The binder covers a surface where helices meet strands on a NIPSNAP domain-containing protein from Burkholderiaceae. This patch mixes arginines and glutamates with glutamines and a few nonpolar side chains. The binder is a nanobody (VHH), numbered sequentially along its chain rather than by an antibody scheme.

Target: MIVEIRTYTCRVGSVPLFLEAYEKEGLPLQREYLGEPIGWFVSEVGSLNEVVHLWRFEDMADRETRRAAMQQDERWRTFLRSMAASNHLISQESSIYRPTSFSKMQ

Starting nanobody: QLQLVESGGGLVQAGGSLRLSCTASGSTYRMGWFRQGPGKEREFVASIDVDSGKKYYVDSVKGRFTISRDNAKNTLYLQMNSLKSEDTAVYYCAAAEDRSFGDYDHWGKGTRVTVSS

In silico complex, binder last:
């Protein structure tokens, strides 16, 4: 089992619009291909305008297969073009972790 | 713009071997092989993380295929042994140029592998 943590930095004031677009259009497609996320979080304190979302995969092959399938879906490509045109997102990062032996999530 | 050039495809009998190559024109974070068989969607085959050297495989190729990279030549390899007819596909090299994306953003044109019985 692995966890992918995606960290998005949004333009000041854009987080509500960014989240609205994802909830309405992006997340249903993500659920179809990737399943239910571990969670979506927005910064409360610290690095403001930051959104973090976490995804569980069986292994790296599972992650690569399911994300590649989603990336080829024209509905997802259309959503990504809409998000690019909106200019809400400044930057994004992705990091992948495996659980330690003492993690309850395995 | 990062360029990926595949080679090494061809016709081979079942049980045979082929070695695919992919040369990248610049730095990469992660490289991988995908394939698309007749009438099928493109599927993941294998990947390598450039920094750590960690390798990942789809279950159907474990023990038969070996991914490797020559860092000095910026060249990715896929050694394919014990080939089966279901391995028949166009094989695509893919690369992630930047750690921040986490996804493949560059693709080669593909090289055809045909496995005959």
């Amino acid at each position: 089992m692995i966890v992918e943590i995606r960290t998005y930095t949004c333009r000041v004031g854009s987080v509500p619009l960014f989240l609205e677009a994802y909830e309405k259009e992006g997340l249903p497609l993500q659920r179809e291909y990737l399943g239910e996320p571990i969670g979506w979080f927005v910064s409360e304190v610290g690095s403001l305008n930051e959104v973090v979302h976490l995804w569980r995969f069986e292994d790296m092959a599972d992650r690569e297969t399911r994300r590649a399938a989603m990336q080829q879906d024209e509905r997802w490509r259309t959503f990504l073009r809409s998000m690019a045109a909106s200019n809400h997102l400044i930057s994004q990062e992705s990091s992948i972790y495996r659980p330690t032996s003492f993690s309850k999530m395995q | 713009q990062l360029q990926l050039v595949e080679s090494g495809g061809g016709l081979v009998q079942a049980g045979g071997s082929l070695r695919l190559s992919c040369t990248a024109s610049g730095s990469t974070y992660r490289m991988g092989w995908f394939r698309q068989g007749p009438g099928k969607e493109r599927e993941f085959v294998a990947s390598i993380d450039v920094d750590s050297g960690k390798k990942y495989y789809v279950d159907s190729v474990k023990g038969r295929f070996t991914i490797s990279r020559d860092n000095a030549k910026n060249t990715l390899y896929l050694q394919m042994n014990s080939l089966k007819s279901e391995d028949t596909a166009v094989y695509y090299c893919a690369a992630a140029e930047d750690r921040s994306f986490g996804d493949y953003d560059h693709w080669g044109k593909g090289t055809r592998v045909t496995v005959s019985s």

At the start, binder F34, F44, Y56 and Y104 rest against the target's helical stretch from M60 to A68, while binder residues 101 to 103 reach toward target R6, R63, R67, Q71 and Q92. Each candidate is made from, and compared with, the incumbent, the best design so far. All structures and binding outcomes here are computer predictions, not measurements.

Q: Binder R30 sits near the like charge of target R63, and binder S100 grazes target Q92, E93 and S94. What comes of R to K at position 30 with S to L at position 100?

A: The pair is predicted to be tolerated, with no advantage, so the starting design stays. K30 forms a salt bridge with target E64, and L100 a backbone hydrogen bond with target Q92. Binder G102 and D103 lose polar contacts, which may offset those additions.

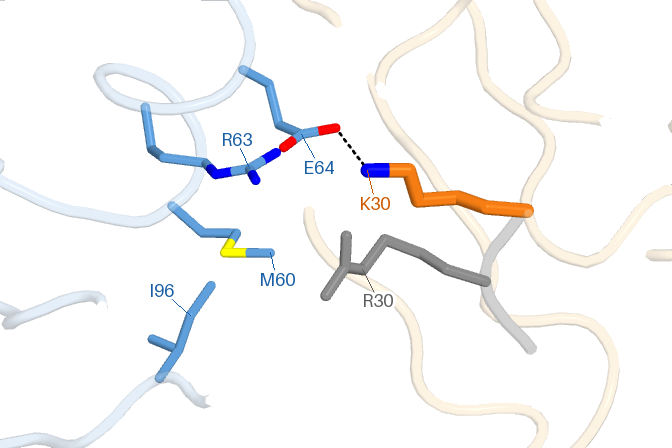
R to K at position 30 beside target M60, R63, E64 and I96, with the old side chain gray, the new one orange and target residues blue. Throughout, dashed lines are the polar contacts of just the one model drawn; the text goes by what most predictions agree on, which may be fewer bonds.

Q: Binder A96 has no steady target contact, while F101 leans on target Q92. How does A to I at position 96 with F to S at position 101 fare?

A: This candidate scores above the incumbent and replaces it. I96 also lacks a steady contact, but S101 makes a backbone hydrogen bond to target R6. A small polar residue may suit this polar spot, though neither mutation can be credited alone.

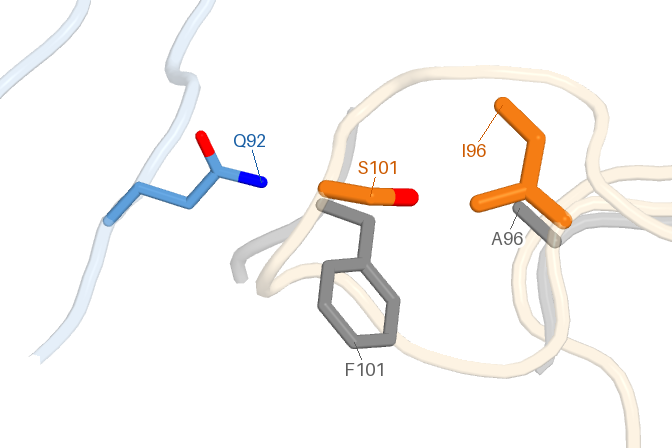
F to S at position 101 and A to I at position 96, with target Q92.

Q: Binder R30 and Y56 both lie against target M60, with the arginine still near target R63. What follows from R to Y at position 30 and Y to W at position 56?

A: The result is a large predicted loss. No reliable binding arrangement emerges, so crowding by the bulkier rings is only a guess.

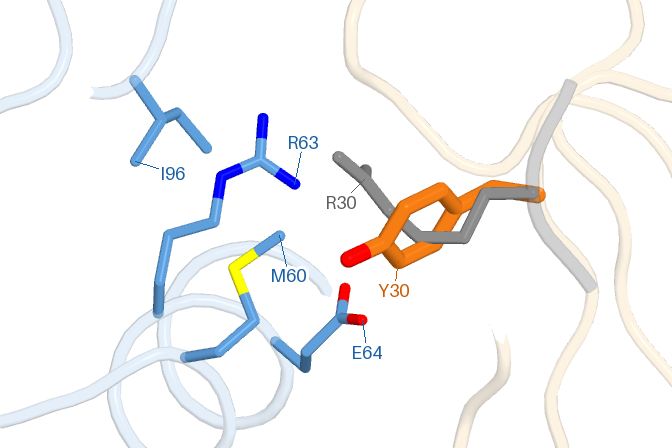
R to Y at position 30, with target M60, R63, E64 and I96.

Q: Binder R99 forms a salt bridge with target E93, and binder R30 touches target M60. What about R to V at position 30 plus R to P at position 99?

A: The modelled interaction gets much weaker, and the nanobody cannot be placed with confidence. Proline cannot keep the salt bridge and may distort the loop, but the valine could also be responsible.

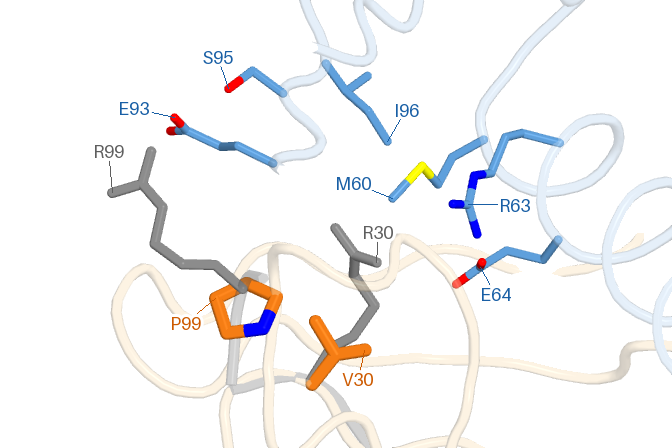
R to V at position 30 and R to P at position 99, laid onto the earlier pose near target M60, R63, E64 and E93.

Q: Binder D103 forms salt bridges with target R6, R63 and R67 and a hydrogen bond with target Q71. What happens when D to L at position 103 accompanies R to H at position 30, next to target M60?

A: Together they are predicted to be very damaging. The new contacts are uncertain, but leucine offers no charge to the arginine cluster, a plausible cost that cannot be separated from the histidine's effect.

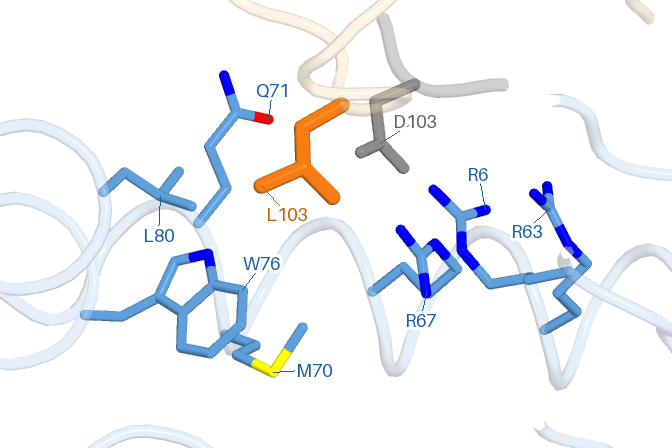
D to L at position 103, with target residues including R6, R63, R67 and Q71.

Q: Binder K54 lies near another positive residue, target R98. What does K to R at position 54 do?

A: It is predicted to be harmless but no improvement, and is not kept. R54 remains near target R98, so any repulsion probably persists.

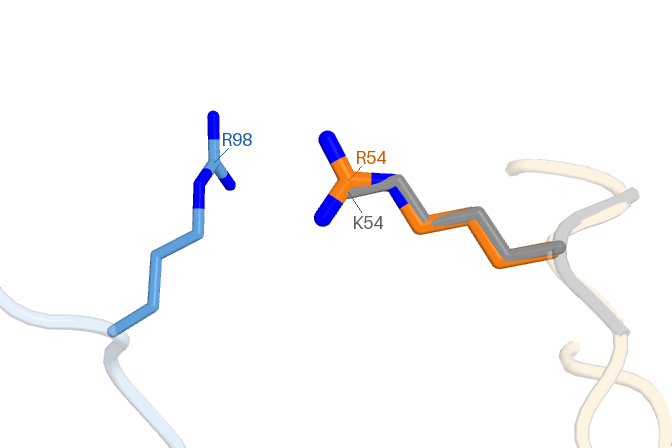
K to R at position 54, with target R98.

Q: With binder R30 against target M60 and binder D103 among the target's arginines, how does R to K at position 30 with D to T at position 103 compare?

A: It scores far below the incumbent and yields no trustworthy pose. Since lysine was tolerated in the first candidate, suspicion falls on threonine, which is polar but uncharged.

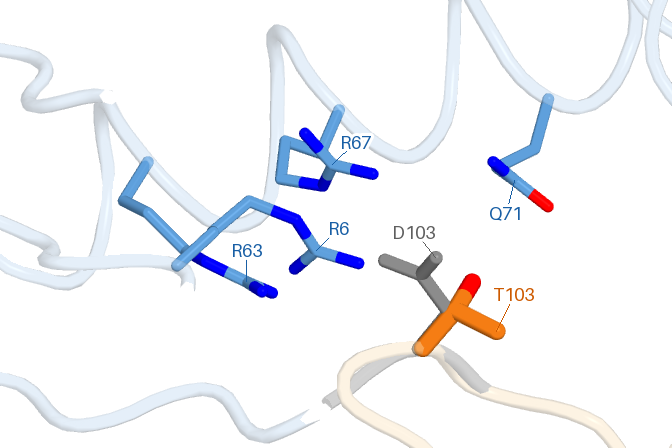
D to T at position 103, laid onto the earlier pose with target R6, R63, R67 and Q71.

Q: What if that salt-bridging aspartate changes alone, by D to G at position 103?

A: A large predicted loss follows. G103 only brushes target Q71. Neighbouring binder residues trade backbone hydrogen bonds to target R6 and R63 for others to target R67, Q71 and Q92. This isolates the aspartate's importance and suggests that backbone bonds cannot replace its charge pairing.

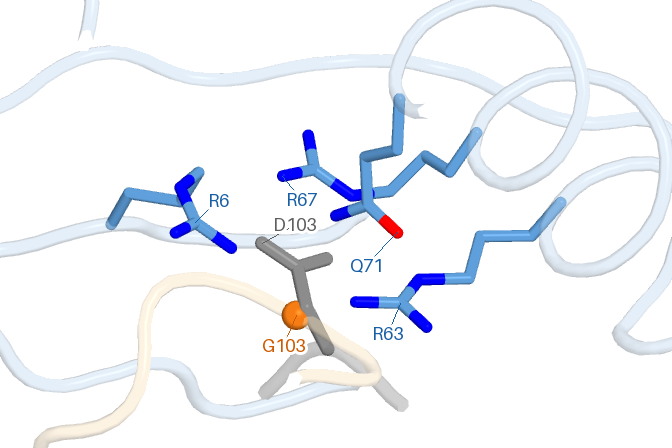
D to G at position 103, with target R6, R63, R67 and Q71.

Q: Next door, binder G102 makes a backbone hydrogen bond to target R63. What is the effect of G to D at position 102?

A: The modelled interaction gets stronger, and this candidate becomes the incumbent. D102 forms salt bridges with target R6 and R67 and takes over from binder S101 as the backbone partner of target R6. Binder R99 gains a hydrogen bond to target S95, while binder D103 loses its bond to target Q71 and now lies near the like charge of target E64. The arginine cluster appears positive enough to reward a second carboxylate.

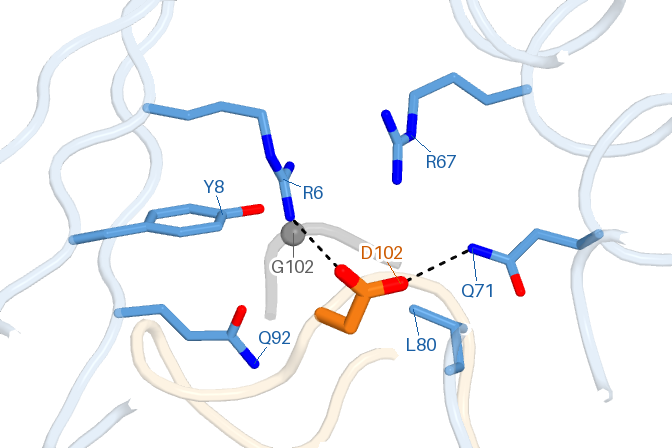
G to D at position 102, with the old binder laid onto the new pose near target R6, Y8, R67 and Q71.

Q: Binder Y29 skims target S94, and binder R30 now pairs with target E64. What results from Y to A at position 29 and R to A at position 30?

A: The combination is predicted to be very harmful. The nanobody adopts a different pose, in which A29 has no steady contact and A30 just reaches target R77. The lost side chains may have helped to orient it.

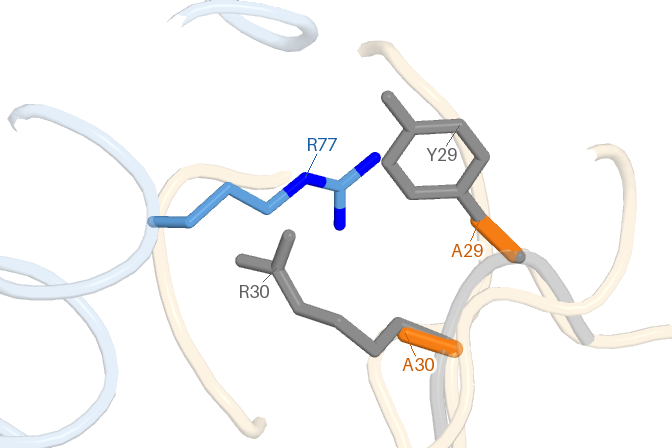
Y to A at position 29 and R to A at position 30, with the old binder laid onto the new pose near target R77.

Q: Binder K55 has no lasting target contact, whereas R30 has its salt bridge to target E64. How does R to K at position 30 with K to T at position 55 perform?

A: This candidate scores far below the incumbent. K30 keeps the bridge, although binder R99 loses its bond to target S95 and binder D59 approaches the target's own D59. These modest shifts do not explain so large a drop.

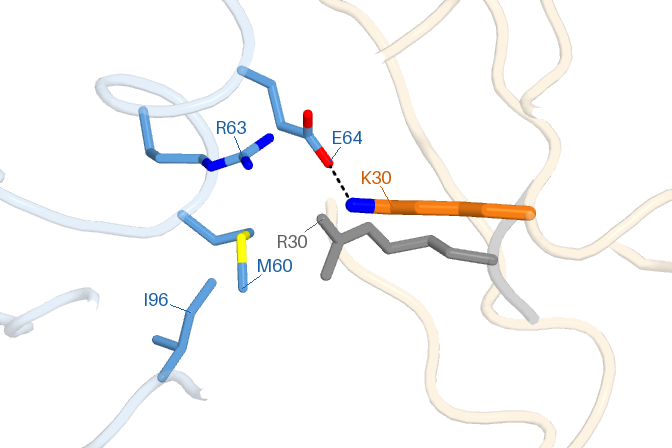
R to K at position 30, with target M60, R63, E64 and I96.

Q: Binder K54 is still near target R98, and binder D98 has no steady partner on the target. What about K to R at position 54 with D to S at position 98?

A: The pair brings a predicted gain, and both mutations carry forward. R54 stays near target R98 and binder S98 makes no steady contact, but binder R99 adds a backbone-to-backbone hydrogen bond with target S94. Because R54 alone changed little earlier, the serine may be helping the loop settle against the strand, though it is not tested separately.

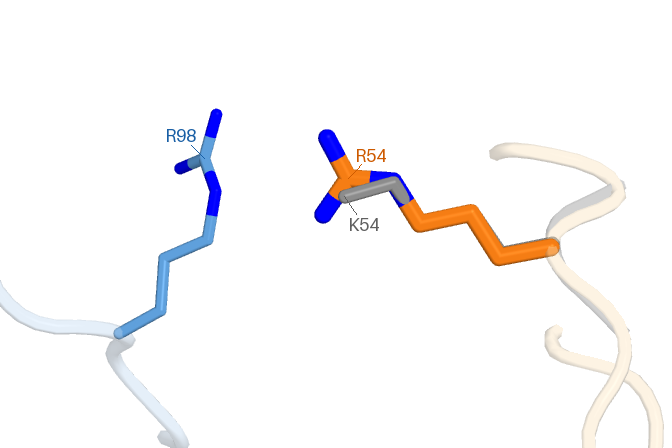
K to R at position 54, beside target R98.

Q: Binder R99 now engages target E93, S94 and S95, while binder D103 bridges target R63 and R67. What comes of R to M at position 99 with D to T at position 103?

A: The modelled interaction gets far weaker. M99 holds no steady contact, and T103 only rests on target Q71. Binder D102 picks up target R63, apparently too little to offset the charge pairs lost at both positions.

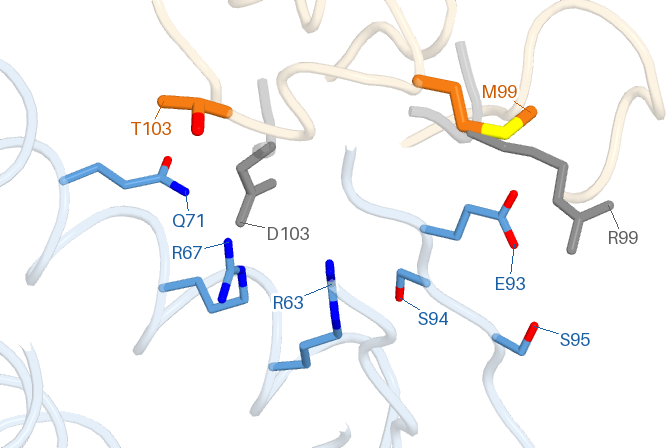
R to M at position 99 and D to T at position 103, with target R63, R67, Q71 and E93 to S95.

Q: Binder Y104 lies against target E64 and hydrogen bonds to it, beside the salt bridges of binder D103. How do D to W at position 103 and Y to K at position 104 fare?

A: They are predicted to be severely damaging, leaving the pose unresolved. Losing the aspartate's charge again is a likely contributor, though the tyrosine may matter too.

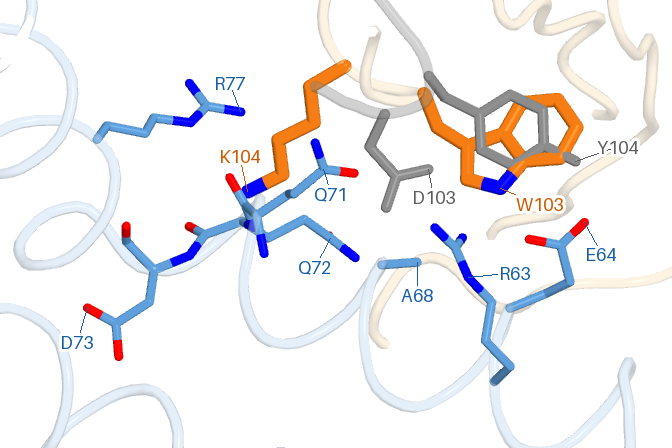
D to W at position 103 and Y to K at position 104, laid onto the earlier pose near target R63, E64, A68 and Q71.

Q: Binder K55 still lacks a steady target contact. What does K to T at position 55 do by itself?

A: It scores about level with the incumbent, which stays. T55 has no steady contact either. This points to K30, or the combination, as the source of the earlier loss with T55, although the incumbent has since changed.

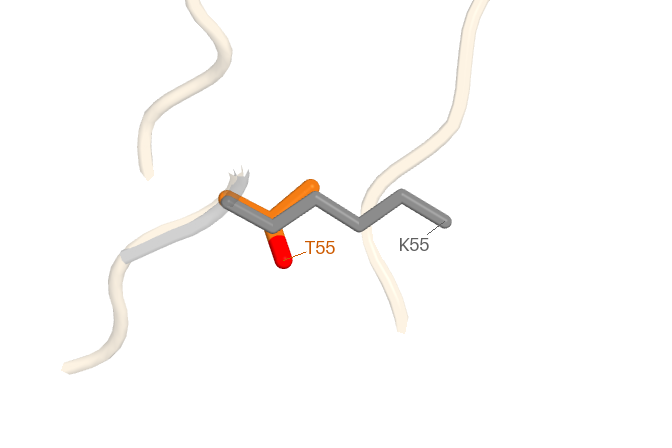
K to T at position 55, with no target residue close enough to draw.

Q: Binder R99 runs along target E93 to S95, and binder D102 pairs with target R6 and R67. What follows from R to K at position 99 with D to G at position 102?

A: There is a predicted loss. K99 keeps the salt bridge to target E93 but not the hydrogen bonds to target S94 and S95. G102 returns to its backbone bond with target R63, and binder D103 regains its bonds to target R6 and Q71. Undoing the helpful aspartate probably costs something, and the lysine may too.

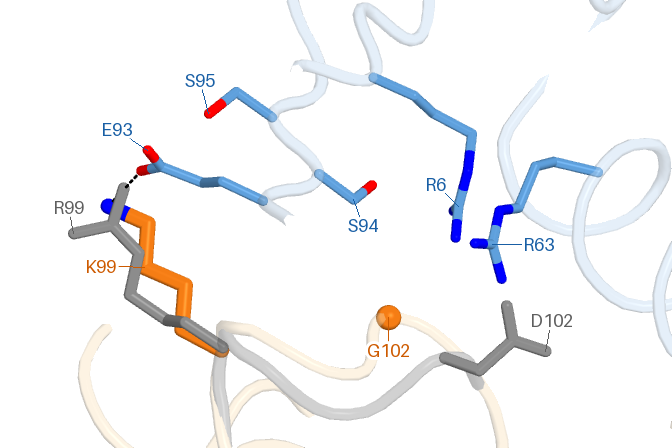
R to K at position 99 and D to G at position 102, with the old binder laid onto the new pose near target R6, R63 and E93 to S95.

The best design is the twelfth candidate, which carries R54, I96, S98, S101 and D102. It scores far above the start, and its interface is predicted with confidence.

Final nanobody: QLQLVESGGGLVQAGGSLRLSCTASGSTYRMGWFRQGPGKEREFVASIDVDSGRKYYVDSVKGRFTISRDNAKNTLYLQMNSLKSEDTAVYYCAAIESRSSDDYDHWGKGTRVTVSS

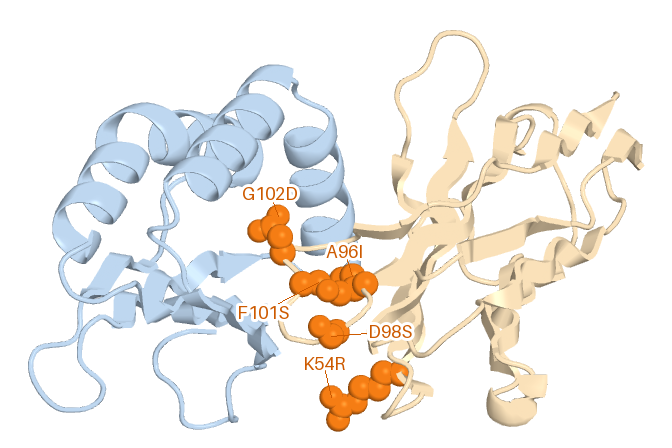
The whole final complex, with the target pale blue, the binder pale orange and side chains that differ from the start as orange spheres.

The predictions favor a binder loop that matches this target's charges. Aspartates at binder positions 102 and 103 face target R6, R63 and R67, while arginine at binder position 99 pairs with target E93 and hydrogen bonds along its strand. Serines at positions 98 and 101 accompany predicted gains, each alongside another mutation. Binder aromatics F34, F44, Y56 and Y104 cover the target helix, though their individual worth is untested.

The predictions also favor keeping arginine at position 30, against target M60 and E64. It is never changed alone, but every candidate lacking it scores far lower, except for one early lysine variant. Above all, they argue against removing the negative charge at position 103, since every candidate that does so shows a large predicted loss.